# Designing a minibinder against SecB

The target is SecB, a protein-export chaperone from Alphaproteobacteria. The site combines a strand running from Ser14 to Glu23 with a helical surface from Phe110 to Gly122, along with Tyr81 and adjoining loops.

Target sequence: MSEETTQPEVRQVSQYIKDLSFENPKGTAGLNMASKKRPDIDIGVQVQGNKLEDDHYESVIHLNVTAKVDGEVMFLVELAYGSVWIFKDVPQDQLSPLVLIHAPSMAFPFARRIIADVTRDGSFPPLMMDPIDFAALYRRNQDNQASGETETPESIN

Starting binder, 64 residues: GSLEVEFEFGELDEEEREELEEFLEALERPARRGEPFDLALFMRLMARYPPLFAKATRYRIRVR

This is the structural model for those sequences.
Amino acid sequence: MSEETTQPEVRQVSQYIKDLSFENPKGTAGLNMASKKRPDIDIGVQVQGNKLEDDHYESVIHLNVTAKVDGEVMFLVELAYGSVWIFKDVPQDQLSPLVLIHAPSMAFPFARRIIADVTRDGSFPPLMMDPIDFAALYRRNQDNQASGETETPESIN
Amino acid sequence: GSLEVEFEFGELDEEEREELEEFLEALERPARRGEPFDLALFMRLMARYPPLFAKATRYRIRVR
């Protein structure tokens, strides 16, 4: 008879693209403008955590990239990159940091590569994002909890 | 799960519409088997139909 053991488990099960969009609203004209003047890059980052069945959790990195030249958009990229994790027999107060810091830190290099691939395949120089400090992001969100985040329903088509 | 893909094109002729149907069928096959979306596959499939996707300036992929 095997003895049942209760020990902490932190394990990634899978990762995947949930939503990806790319837009080059000016087409060839935008490529011309971007070749003559380096675009200003703005990157928005958010992390969302979802409890799944049993001890499974989903962490989603939301990236919003906008590149502009002289106030005009050269390209836009939106990415929602998910990863599913098992967090079993961990202290209750560690679940949020695991979902909102650890998980996105581990998944980010893959999301970063997707951004680079999409921009390169859109005929722009590949955009290589700097590392993101998800612990700092988490602390900022803790400071802003009075205005809480609201999940938006997603449509299935 | 399900896969939702949107493109913005100009007018498509009959041949281009047939190519789009072929592309969508090939792209959806792994999703019907429950496999996660594969960006590399998506890009390779787009490259297979250059006249069609030369007309696209925007795409969006949503996996549910």

All structures and binding effects described here come from computational prediction, not from experiments. Each round makes replacements in the baseline, the best design so far. Below, target residues are labelled SecB, and all others belong to the binder.

## The binder's second strand and its loops

Q: Round 1. What does Y59N + R64L do?

A: It is predicted to impair binding. Both replacements lie in the second strand, where they remove an aromatic ring and a positive charge. Neither design is placed reliably on SecB, so contacts cannot explain the difference. The starting design remains the baseline.

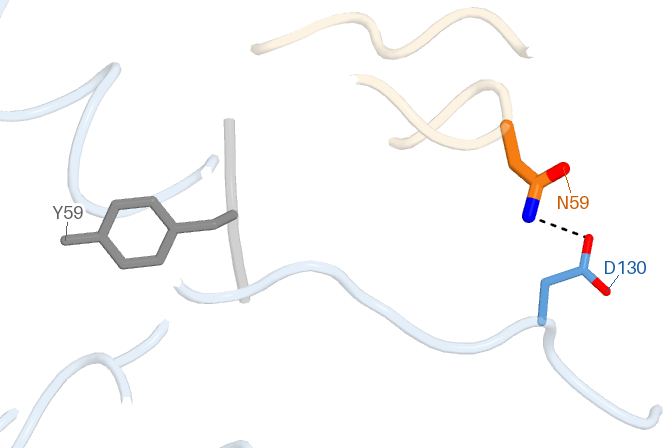
Y59N near SecB Asp130, with the old binder laid onto the new pose (old side chain gray, new one orange, target blue). The close-ups each come from a single predicted structure, whose polar contacts are dashed; a bond that most other predictions lack is treated as absent in the text.

Q: Round 2. How does P36L + L39A + Y59F fare?

A: This set is predicted to improve binding and becomes the baseline. The binder now takes a defined position: Leu36 in a loop rests against SecB Tyr16, and Ala39 in the second helix meets SecB Ile114. Phe59 contacts SecB Leu20, Phe22 and Val118 and pairs its backbone with SecB Phe22. This nonpolar patch may suit a ring without tyrosine's hydroxyl, although no single replacement can take the credit.

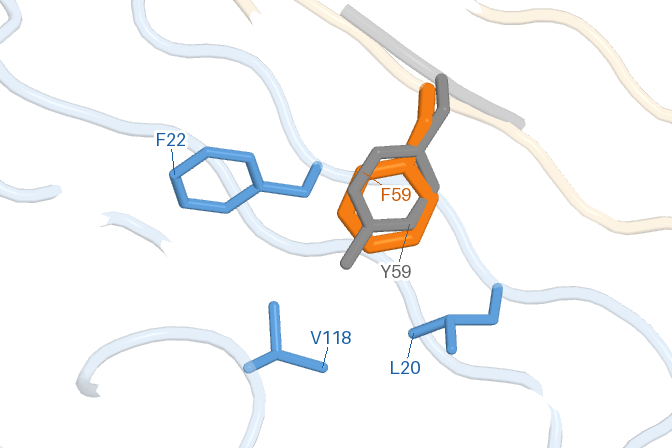
Y59F with SecB Leu20, Phe22 and Val118.

Q: Round 3. What follows from D38T + R60H?

A: A large improvement in binding is predicted, and both replacements carry forward. On the strand, Arg60's salt bridge to SecB Asp19 becomes a hydrogen bond from His60, while contact with SecB Ser21 persists. In the loop, Thr38 only grazes the SecB strand, as Asp38 does. Elsewhere, Met46 gains contact with SecB Asp117. These modest shifts do not explain the size of the gain.

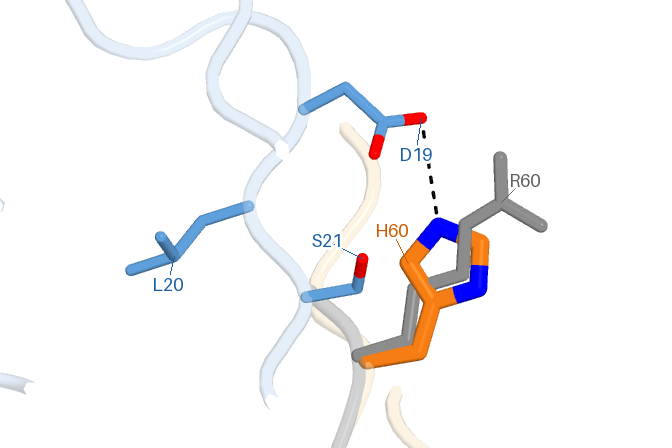
R60H with SecB Asp19, Leu20 and Ser21.

Q: Round 4. What about F53L + T57R?

A: Predicted binding is about the same, so the baseline stays. Leu53 keeps Phe53's loop contact with SecB Asp121, adds a backbone hydrogen bond to it and reaches SecB Phe22. Arg57 preserves the backbone pairing with SecB Asn24. Losses elsewhere may offset the additions: Met46 leaves SecB Asp117 and Val118, and Phe59 also leaves the latter.

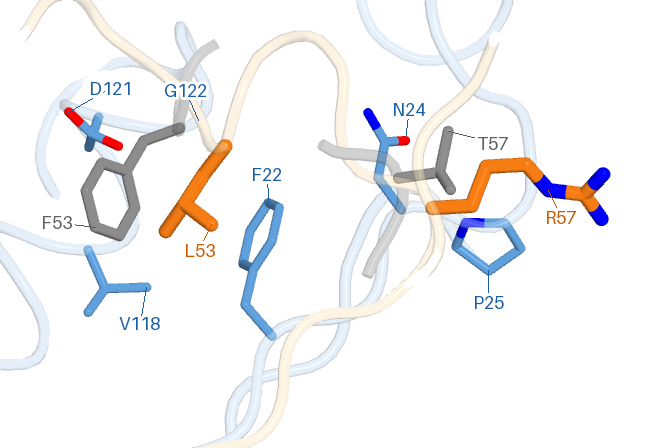
F53L + T57R with SecB Phe22, Asn24, Val118 and Asp121.

Q: Round 5. What is the effect of F37Q + R58M?

A: The pair is predicted to impair binding greatly and is dropped. In the baseline, Phe37 lies against SecB Ile17 and pairs with its backbone, while Arg58 touches SecB Glu23. The variant has no dependable placement. Losing nonpolar packing, a positive charge beside an acid, or both could be responsible.

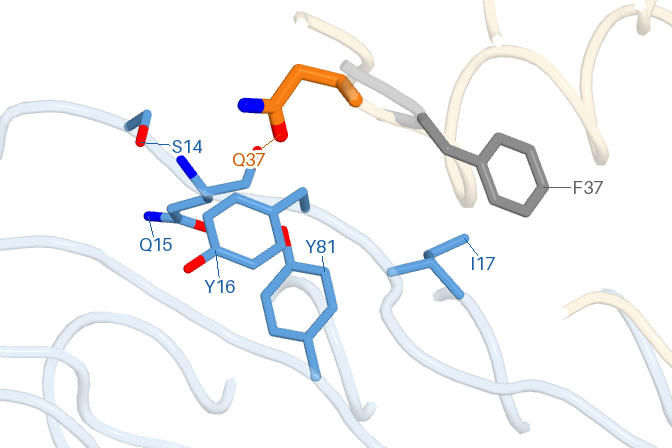
F37Q laid onto the earlier pose, near SecB Tyr16, Ile17 and Tyr81.

Q: Round 6. How does L36T + A54V + F59M compare?

A: Predicted binding is strongly impaired, and the baseline holds. Thr36 still meets SecB Tyr16, and Val54 keeps the loop's backbone bond to SecB Asp121. Met59 retains strand pairing and contact with SecB Leu20 but loses the ring's packing against SecB Phe22 and Val118. Met46 also loses SecB Val118, although Ala39 gains SecB Phe110. Poorer coverage of the nonpolar patch is a plausible cause.

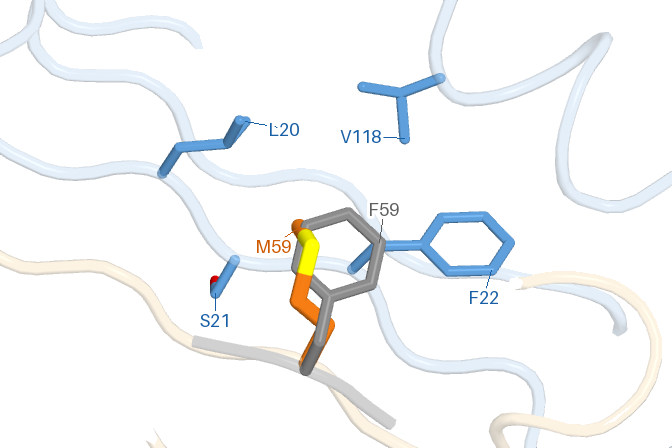
F59M with SecB Leu20, Ser21, Phe22 and Val118.

## Along the SecB strand

Q: Round 7. What happens with A39L + I61V?

A: These replacements are predicted to impair binding severely and are discarded. Baseline Ala39 touches SecB Ile114, and Ile61 pairs with the backbone of SecB Leu20, but the variant's position is uncertain. Leucine may crowd the helix contact, or the shorter valine may support the strand less well.

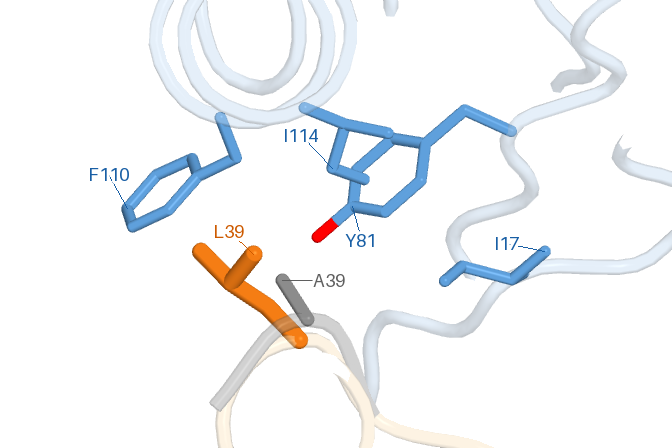
A39L with SecB Ile17, Tyr81, Phe110 and Ile114.

Q: Round 8. What does L36F + F37M do?

A: It is predicted to impair binding greatly, leaving the baseline unchanged. Phe36 keeps SecB Tyr16 and adds SecB Ser14, while Met37 retains both packing and backbone pairing with SecB Ile17. Farther away, packing is lost between Met46 and SecB Asp117, and between Arg62 and SecB Asp19. The loop's own contacts do not account for the decline.

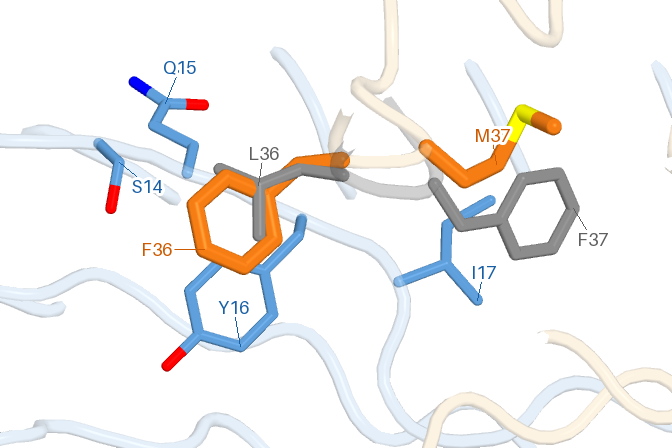
L36F + F37M with SecB Ser14 through Ile17.

Q: Round 9. And L36P + A56L + F59W?

A: A large impairment of binding is predicted, so none is kept. In the baseline, Leu36 meets SecB Tyr16, loop residue Ala56 brushes SecB Phe22, and Phe59 covers the nonpolar patch. The variant cannot be placed with confidence. Proline's restricted backbone or the added bulk at positions 56 and 59 could contribute.

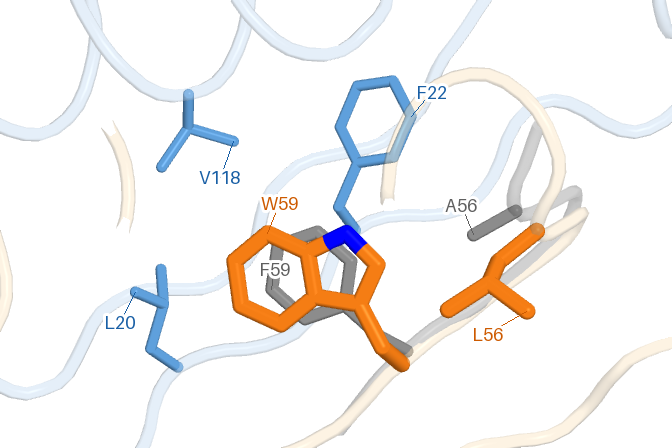
A56L + F59W with SecB Leu20, Phe22 and Val118.

Q: Round 10. What does I61R do alone?

A: It is predicted to impair binding severely, and Ile61 stays. The backbone pairing with SecB Leu20 gives way to an uncertain placement. Arginine could form the same backbone bond, which suggests that its long, charged side chain fits these surroundings poorly.

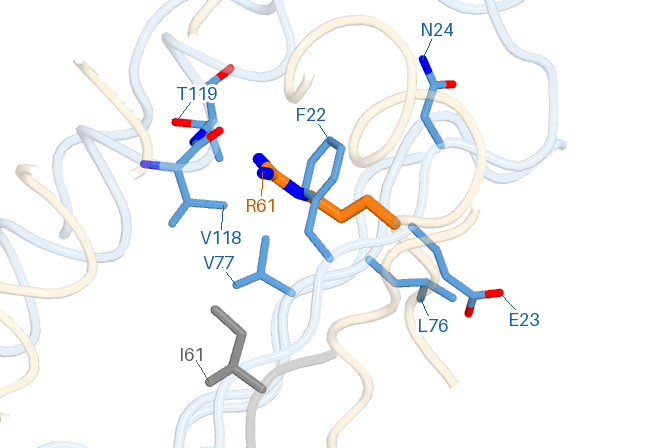
I61R laid onto the earlier pose, with SecB Phe22, Leu76, Val77 and Val118.

## The SecB helix and neighbouring strand

Q: Round 11. How does M46Q + I61V fare?

A: Predicted binding is greatly impaired, and the pair is set aside. In the second helix, Met46 lies against SecB Asp117, Val118 and Asp121. Gln46 adds hydrogen bonds to SecB Asp121 and the backbone of SecB Asp117 but loses the valine contact. Val61 still pairs with SecB Leu20. The new polar bonds may not repay lost nonpolar packing, though I61V, shared with round 7, could also be responsible.

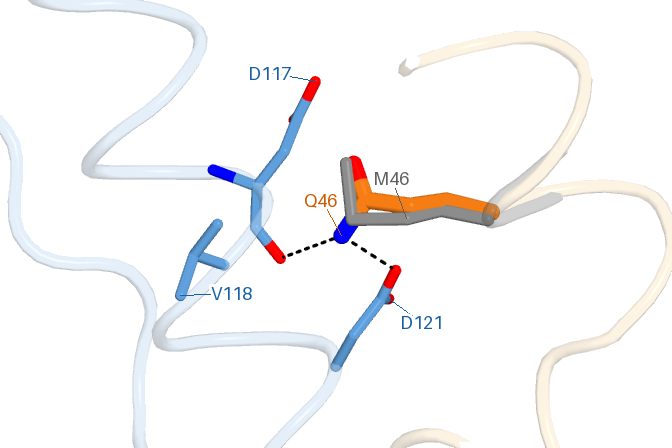
M46Q with SecB Asp117, Val118 and Asp121.

Q: Round 12. What is the effect of M43E?

A: This replacement is predicted to improve binding and joins the baseline. Met43, in the second helix, touches SecB Arg113 and Asp117. Glu43 keeps the arginine contact and adds a salt bridge to it. That attraction apparently outweighs repulsion from nearby SecB Asp117.

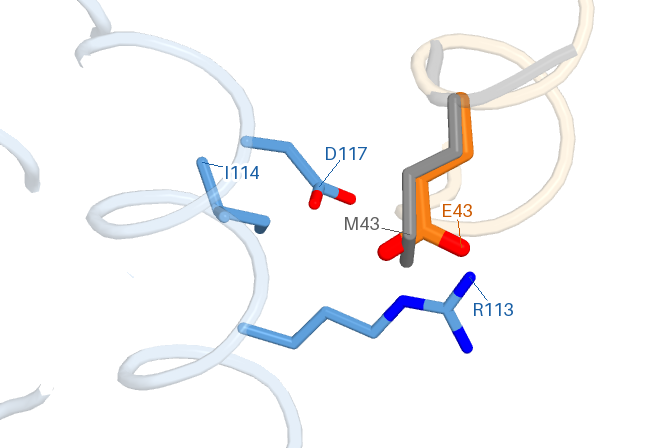
M43E with SecB Arg113, Ile114 and Asp117.

Q: Round 13. What follows from P51G + T57S?

A: Binding is predicted to improve, and both carry forward. Pro51 has no consistent target contact, whereas Gly51 and its neighbour Leu52 form backbone hydrogen bonds to SecB Asp121. Ser57 keeps the pairing with SecB Asn24. Phe53 gains SecB Phe22 and Val118, while Ala39 loses SecB Ile114 and Met46 loses SecB Asp117 and Val118. Glycine offers flexibility and a backbone NH that proline lacks, which may let the loop settle around the aspartate, but its effect is not isolated.

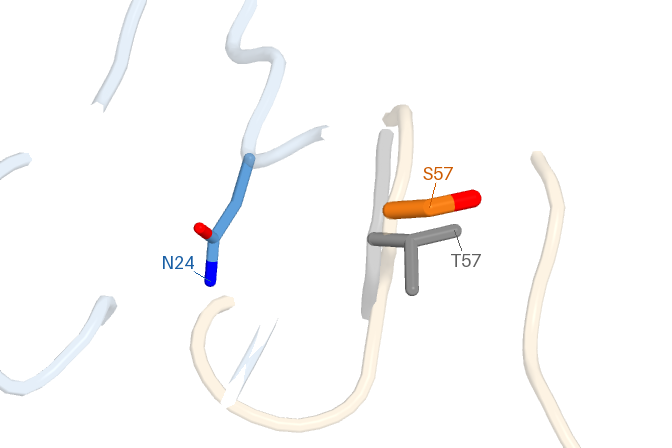
T57S with SecB Asn24.

Q: Round 14. What about Y49D + L52I?

A: The pair is predicted to impair binding and is not kept. Loop position 49 still only skims SecB Asp121, and Ile52 preserves the backbone bond to it. The contacts leave the result unexplained, though repulsion between the two aspartates is possible.

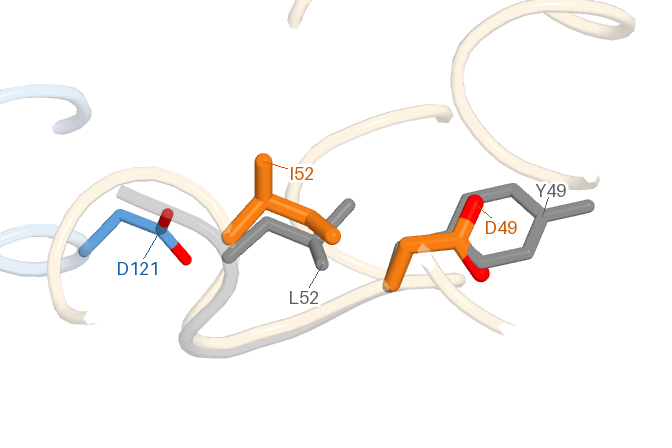
Y49D + L52I with SecB Asp121.

Q: Round 15. How does L52Y + R58A + R62H compare?

A: It is predicted to impair binding greatly, so the baseline stands. There, Leu52's backbone bonds to SecB Asp121, Arg58 touches SecB Glu23, and Arg62 forms a salt bridge with SecB Asp19. The variant finds no reliable position. Removing two arginines opposite acidic residues may be costly, as may the bulkier loop residue.

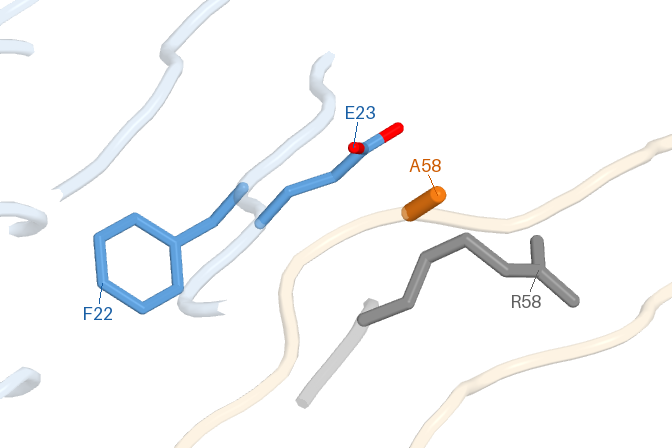
R58A laid onto the earlier pose, with SecB Phe22 and Glu23.

Q: Round 16. What happens with A54R + S57H + F59W?

A: Predicted binding is essentially unchanged, and the baseline is retained. All three positions keep their backbone bonds, though position 54 loses SecB Gly122. Phe59 now contributes only strand pairing, whereas Trp59 also lies against SecB Leu20, Ser21, Phe22 and Val118. Ala39 and Met46 regain the contacts lost in round 13, but Gly51 and Leu52 lose their bonds to SecB Asp121, and Phe53 leaves SecB Phe22. These changes may cancel. Tryptophan therefore seems tolerable in some contexts, despite round 9.

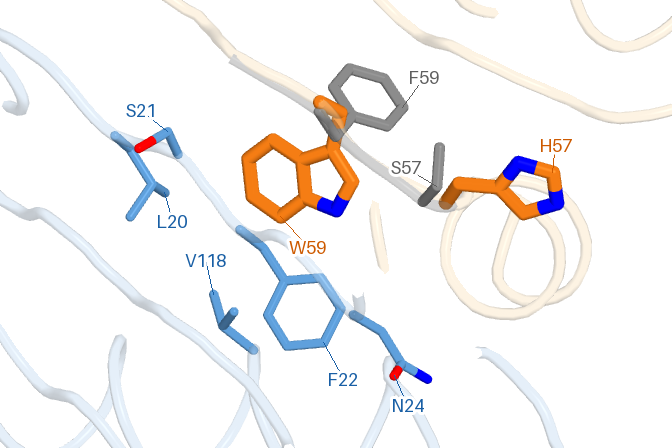
S57H + F59W with SecB Leu20, Phe22, Asn24 and Val118.

Q: Round 17. What does I61D do?

A: It is predicted to impair binding severely and is rejected. Ile61 pairs with SecB Leu20, while the Asp61 design has no trustworthy placement. Since both charges fare badly here, the position probably needs a nonpolar side chain that favors a strand.

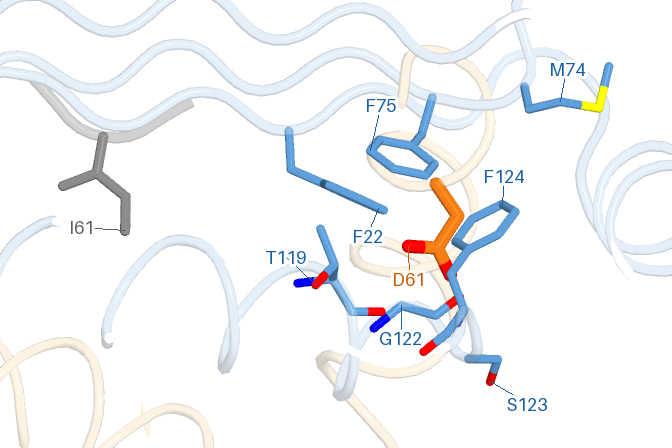
I61D laid onto the earlier pose, with SecB Phe22, Met74, Phe75 and Phe124.

## The whole interface

The best design comes from round 13 and carries P36L + D38T + L39A + M43E + P51G + T57S + Y59F + R60H. It is predicted to bind far better than the start, with a confidently modelled interface.

Final sequence: GSLEVEFEFGELDEEEREELEEFLEALERPARRGELFTAALFERLMARYPGLFAKASRFHIRVR

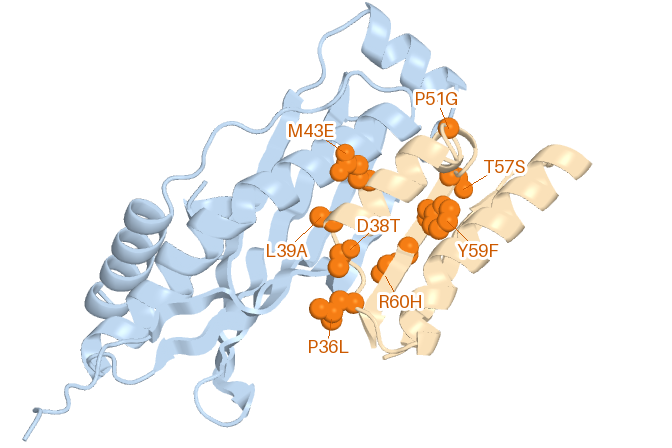
The final complex, with SecB pale blue, the binder pale orange and side chains that differ from the start as orange spheres.

The predictions favor a binder that pairs with the SecB strand through the backbones of positions 37, 57, 59, 61 and 63. They favor isoleucine at 61 and an aromatic residue at 59, with His60 and Arg62 facing SecB Asp19 and Arg58 beside SecB Glu23. Nonpolar packing comes from Leu36, Phe37, a small Ala39, Phe53 and the untested Phe42, which meets SecB Ile17, Leu20, Ile114 and Val118. At the SecB helix, they favor Glu43 opposite SecB Arg113, methionine at 46, and a glycine-containing loop at 51–54 whose backbone bonds to SecB Asp121.

The clearest feature to avoid is a charge at 61. Proline at 36, glutamine at 37 or 46, and loss of the rings at 37 and 59 or the arginines at 58 and 62 also accompany poorer predicted binding. Only positions 43 and 61 are tested alone, so the other preferences are more tentative.